# Tuning a nanobody against glutathione S-transferase U12

A tryptophan flanked by phenylalanines sits on a helix in the C-terminal domain of glutathione S-transferase U12 from Arabidopsis thaliana. This domain is our target, and the binder is a 117-residue nanobody modelled against that aromatic patch. All structures and binding outcomes here come from computation, and none is a measurement.

Target sequence: LPSERAFARFWAHFVDGKLFESIDAVAGAKDDAARMTLAGNLMENLAALEEAFQKSSKGGDFFGGGNIGFVDITVGAIVGPISVIEAFSGVKFLRPDTTPGLIQWAEKFRAHEAVKPYMPTVAEFIEFAKKKF

Starting nanobody: EVQLVESGGGLVQPGRSLTLSCAASGFTVSNNPVGWYRQAPGKQRELVAAIYLGIRIYADSVKGRFTISRDNAKNSIYLQMNSLRPEDTALYYCAAQLDGDSLKEYWGQGTQVTVSS

Modelled complex:
Amino acid sequence: LPSERAFARFWAHFVDGKLFESIDAVAGAKDDAARMTLAGNLMENLAALEEAFQKSSKGGDFFGGGNIGFVDITVGAIVGPISVIEAFSGVKFLRPDTTPGLIQWAEKFRAHEAVKPYMPTVAEFIEFAKKKF
Amino acid sequence: EVQLVESGGGLVQPGRSLTLSCAASGFTVSNNPVGWYRQAPGKQRELVAAIYLGIRIYADSVKGRFTISRDNAKNSIYLQMNSLRPEDTALYYCAAQLDGDSLKEYWGQGTQVTVSS
């Protein structure tokens, strides 16, 4: 029988339970001091993701190497939310000194033919969030 | 050939500890996602814990009680299970994902853990 996609649950758990949790914490911070403390947690999670990208991409543009794959789609869910909190906070979380691979990856992911039609711009995300409240 | 061999299961009393081992061959545990899954009778297989590079993931039901670790020199992963409960009773599998988006997964035969008075 084909194997179950057991490691899809690994990546979904990392995205939902570590990445989004730390993104939401930064977005919900009450003041700048709290935000900077919570930003440290997000940056640690992004550093772990950067290490995974460097190993799995093997010099290609994507987690799947030369082609967009399942891991890219799963992790790609953070690209919009990260851009939004960078815009609102004025803090860069994807940075050349700590996450150079993720910077280039996010650019390639947003631009990919299979992704671009379905990826709202940062401005569209901000407008949607304002309408919700 | 890719193989995963679990060991360390057994019958233990609630509140006790047990360490599971998984010896891997045919690939390196340092470069691939590997983890522990379990299946209780009548239930679906579920993630317990997994490790990939610097990322460790745990199911909510085992956080604070179970610890996954890796020994690159022995090409093995371990699951330290503390404060065992009857609901941890299951067949525990070691699993690995190779070749990225091929979605090809490899599984061991499993080792039984039974937590009972």

Numbering runs sequentially along each chain and follows no antibody scheme. Each step changes the working design, meaning the best one so far.

1. In the binder's CDR3 loop, G100 has no steady contact with the target. How does G100→I compare with the starting design? It is predicted to perform far better, and it joins the working design. The isoleucine nestles against target W11, S56 and V71, probably burying nonpolar surface that glycine, with no side chain, leaves uncovered.

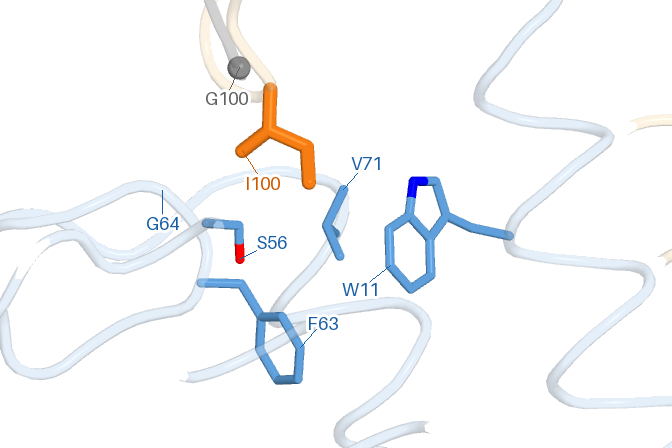
G100→I near target W11, S56, F63, G64 and V71, with the old residue in gray, the new side chain in orange and target residues in blue. Throughout, dashed lines are the polar contacts of just the one model drawn; some don't hold up in repeat predictions, and the text doesn't count them.

2. In CDR1, N31 rests against target K55 and hydrogen-bonds to it. Which way does binding move with N31→L? Predicted binding falls steeply, so N31 stays. No reliable pose emerges for the variant. Leucine is close to asparagine in size, but its side chain cannot hydrogen-bond, which suggests that the polar link matters.

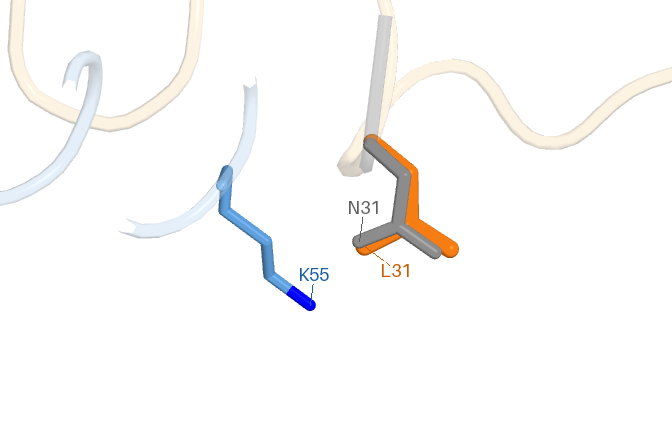
N31→L beside target K55.

3. A96 in CDR3 only grazes target F7. Will the target be held less tightly after A96→R? Yes, far less tightly in the prediction, and the change is dropped. Arginine also just brushes F7, so the contacts do not explain the loss.

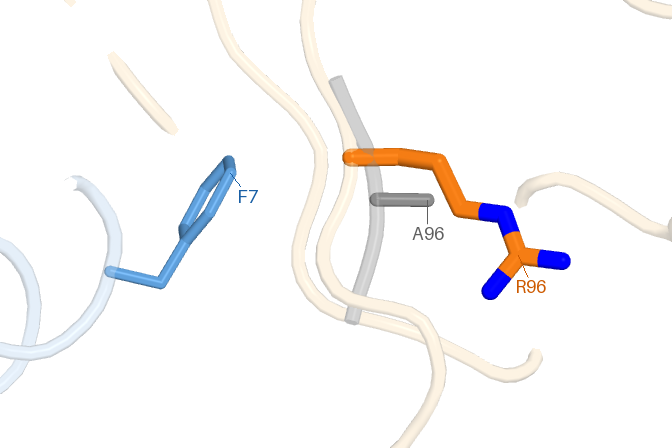
A96→R beside target F7.

4. Next along CDR3, Q97 lies against target F7. How does Q97→L measure up to the working design? It is expected to fall far short, and glutamine is kept. The variant cannot be placed on the target with confidence. Although its partner is aromatic, this position may need glutamine's polar tip or slender shape.

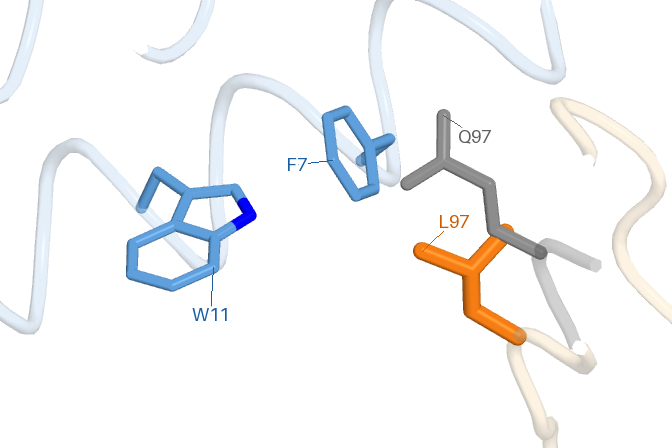
Q97→L with target F7 and W11.

5. G35 in CDR1 makes only glancing contact with target F7. In which direction does G35→Y take binding? Computed binding drops sharply, so glycine remains. There is no trustworthy pose to inspect, but a large ring may simply not fit where glycine sits.

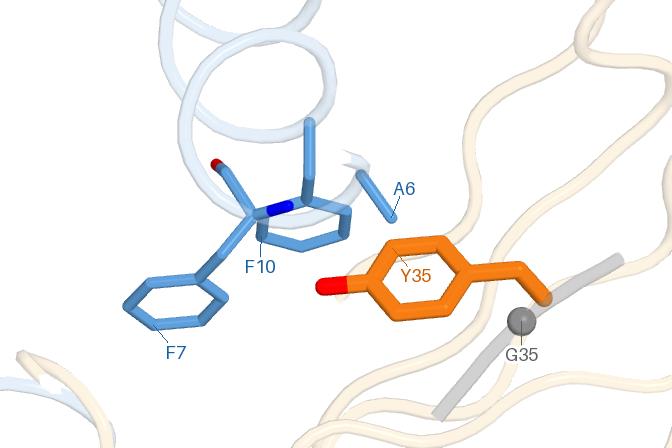
G35→Y with target A6, F7 and F10.

6. In CDR2, I55 sits among target F10, F14 and A48. Does I55→E loosen the hold? Yes, modelled binding is weaker, and I55 stays. Glutamate still meets target F10 and F14, and adds a hydrogen bond to H13 and a salt bridge with K18. The pose shifts, however: binder L53 and Q97 reach target W11, while L53 leaves target E51 and K55, and binder L47 leaves target H13. The new polar bonds apparently do not repay the loss of isoleucine's fit.

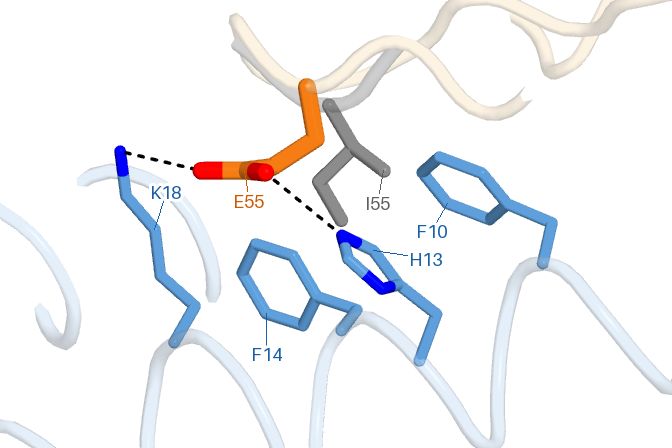
I55→E with target F10, H13, F14 and K18, the old binder overlaid on the new pose.

7. Back in CDR3, Q97 still leans on target F7. Does Q97→Y do better or worse than the working design? It is predicted to do much worse and is set aside. Again, no dependable pose results. With both leucine and tyrosine faring badly, glutamine's combination of flexibility and an amide group seems hard to replace.

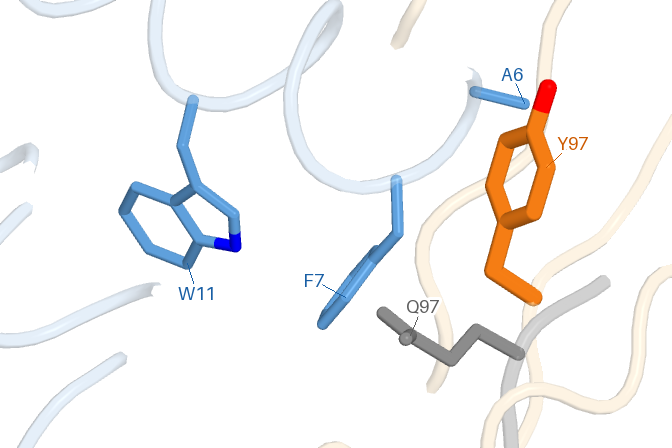
Q97→Y with target A6, F7 and W11.

8. Binder G35 scarcely reaches target F7. Does binding rise or fall with G35→F? It falls a long way in the prediction, so G35 is retained. This variant's placement is also uncertain. Phenylalanine lacks tyrosine's hydroxyl yet loses heavily too, pointing to their shared bulk as the likely problem.

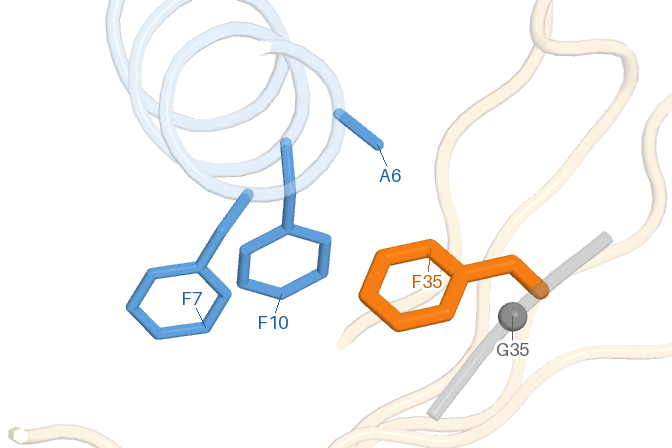
G35→F with target A6, F7 and F10.

9. L53 in CDR2 lies along target E51, A52 and K55. Is the target bound less tightly after L53→W? Yes, computed binding weakens, and leucine stays. Tryptophan keeps target E51 and K55 but loses A52. Binder I55 gains target W11, but binder N31 loses its hydrogen bond and packing with target K55, and binder I100 parts from target S56. The larger ring may nudge neighboring contacts out of place.

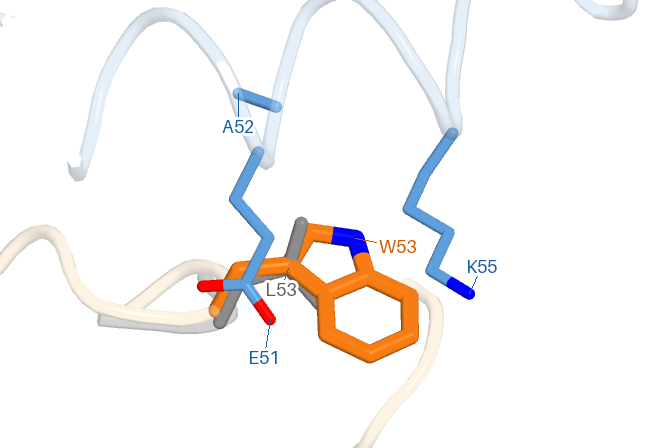
L53→W with target E51, A52 and K55.

10. Binder A96 is only just in touch with target F7. How does A96→L fare against the working design? It is expected to underperform, so alanine is kept. Leucine's contact with F7 is equally faint and offers no explanation. Since arginine also loses, larger side chains here may disturb the base of CDR3.

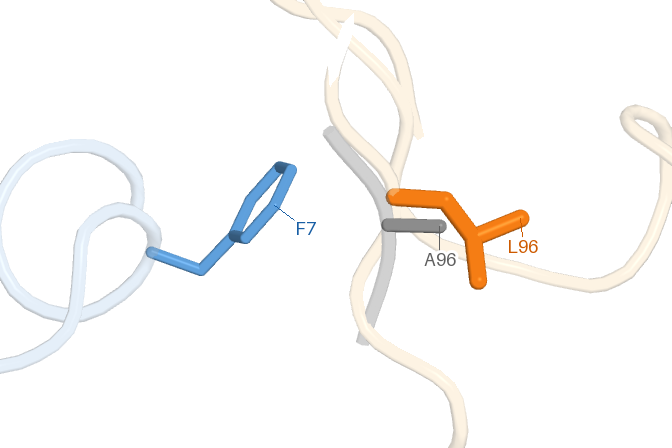
A96→L beside target F7.

11. I57 in CDR2 touches target F10, H13, F14 and K18. Which way does I57→V shift binding? Predicted binding improves, and V57 is carried forward with I100. Valine keeps target F10, H13 and F14 and gives up K18, while binder I55 gains contact with target W11. Trimming one carbon may let the loop settle more comfortably on the aromatic patch.

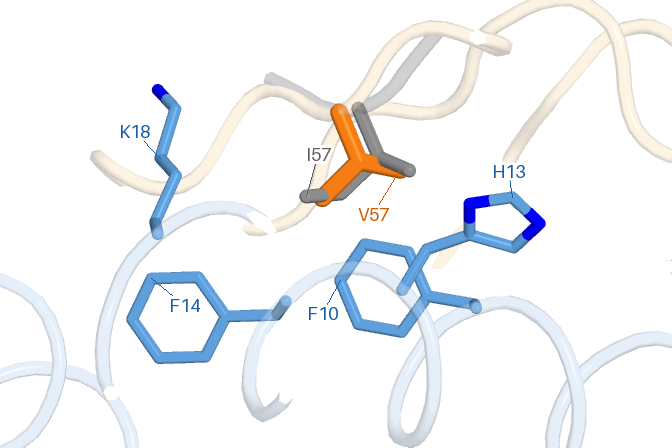
I57→V with target F10, H13, F14 and K18.

12. Binder I55 now contacts target F10, W11, F14 and A48. Will I55→L weaken the grip? Yes, the modelled grip is much weaker, and isoleucine remains. Leucine keeps those partners and adds target A52. Elsewhere, binder Y37 gains target F7 and binder D101 gains target G64, but the backbone of binder R56 loses its hydrogen bond to target K18. Isoleucine branches closer to the backbone than leucine or glutamate, and that shape may hold CDR2 in position.

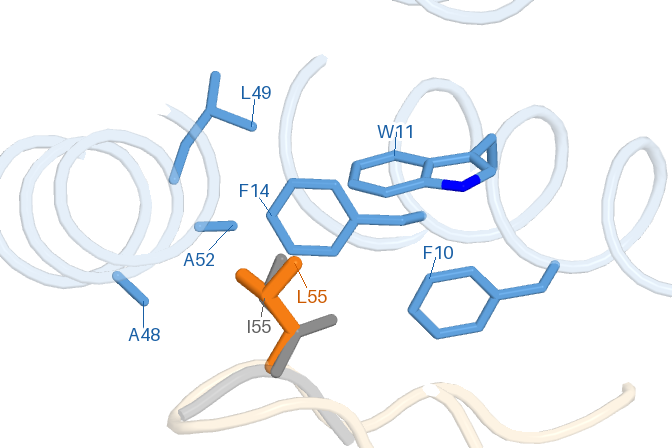
I55→L with target F10, W11, F14, A48, L49 and A52.

13. In CDR3, I100 meets target W11, S56 and V71. Its neighbor D101 touches target G69 and hydrogen-bonds to the backbone of F70 and V71, close to the like charge of target D72. How does I100→M + D101→Y compare with the working design? It is predicted to do worse, and neither change is kept. Methionine retains isoleucine's partners, while tyrosine moves to target G64, N67 and I68. Binder Y37 and L103 gain target F7 and F70 respectively, and binder Q97 hydrogen-bonds to target W11, which binder I55 no longer touches. Losing aspartate's hydrogen bonds may outweigh any relief from charge repulsion, though the two changes cannot be judged separately.

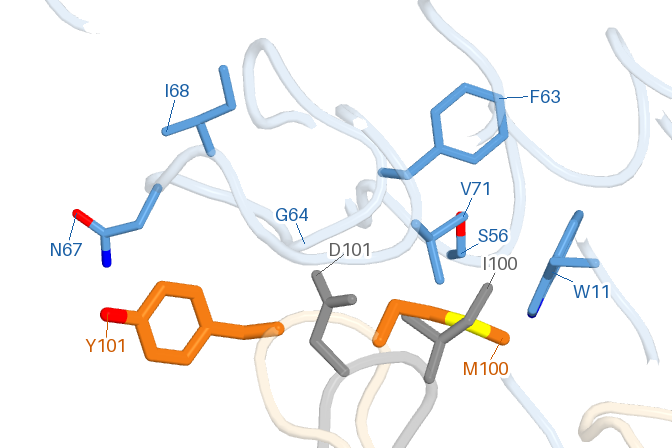
I100→M + D101→Y with target W11, S56, F63, G64, N67, I68 and V71.

14. Y52 in CDR2 presses against target F10, W11 and A52. Does Y52→F send binding up or down? Computed binding goes down, so tyrosine stays. Phenylalanine touches the same residues. The hydroxyl appears to contribute, but the contacts do not show how.

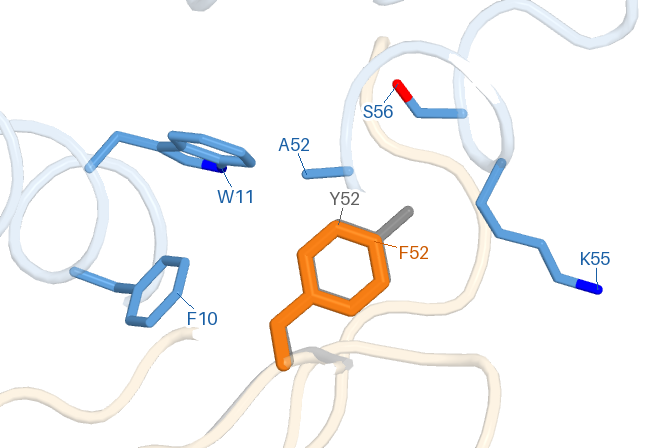
Y52→F with target F10, W11, A52, K55 and S56.

15. Also in CDR2, G54 skims target A48 and E51, and the backbone of R56 hydrogen-bonds to target K18. Will the target be bound less tightly after G54→K + R56→I? No, it is predicted to be bound more tightly, and both changes are kept. Lysine forms a salt bridge with target E51, and isoleucine preserves the backbone bond to K18. The new charge pair is a plausible reason, but neither change is tested alone.

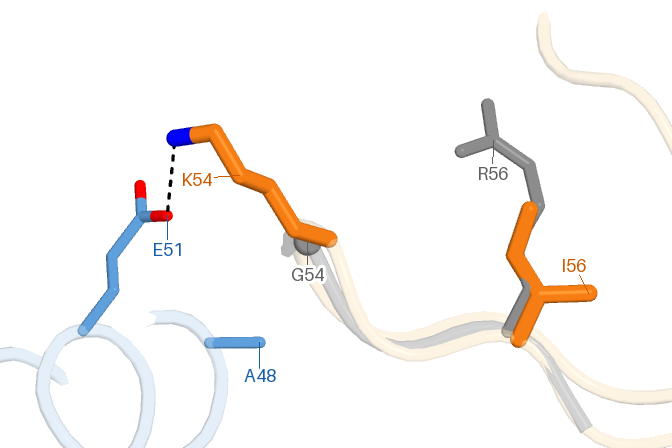
G54→K + R56→I with target A48 and E51.

The best design overall carries G54→K + R56→I + I57→V + G100→I. It is predicted to bind far better than the start, and its interface is modelled with confidence.

Final nanobody: EVQLVESGGGLVQPGRSLTLSCAASGFTVSNNPVGWYRQAPGKQRELVAAIYLKIIVYADSVKGRFTISRDNAKNSIYLQMNSLRPEDTALYYCAAQLDIDSLKEYWGQGTQVTVSS

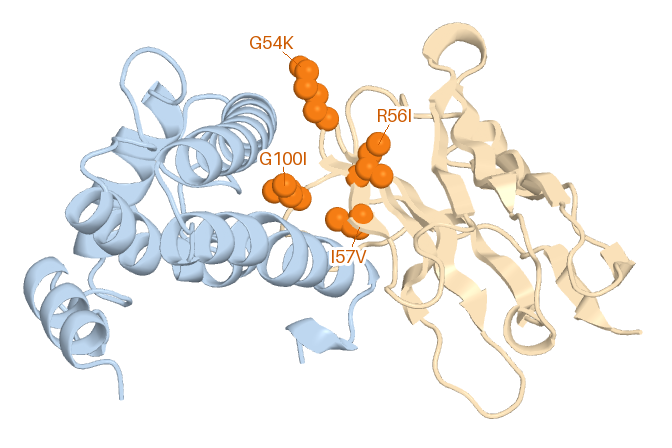
The whole final complex, with the target in pale blue, the binder in pale orange and side chains that differ from the start as orange spheres.

What does this target want from a binder? The predictions favor closely fitted, largely nonpolar cover for target F10, W11 and F14. On the binder, that means tyrosine at 52, isoleucine at 55 and 100, and valine at 57, with leucine at 53 on the neighboring target helix. Target A6 and F7 are met by binder P33, Y37, A95, Q97, E105 and W107.

Around this core, the predictions favor polar partners: binder N31 for target K55, binder D101 and E105 for the target's backbone, and binder K54, introduced together with I56, for target E51. They disfavor aromatic rings at binder positions 35 and 53, larger residues at 96, leucine at 31, and leucine or tyrosine at 97. They also argue against glutamate at 55, and against swaps as mild-looking as I55→L and Y52→F.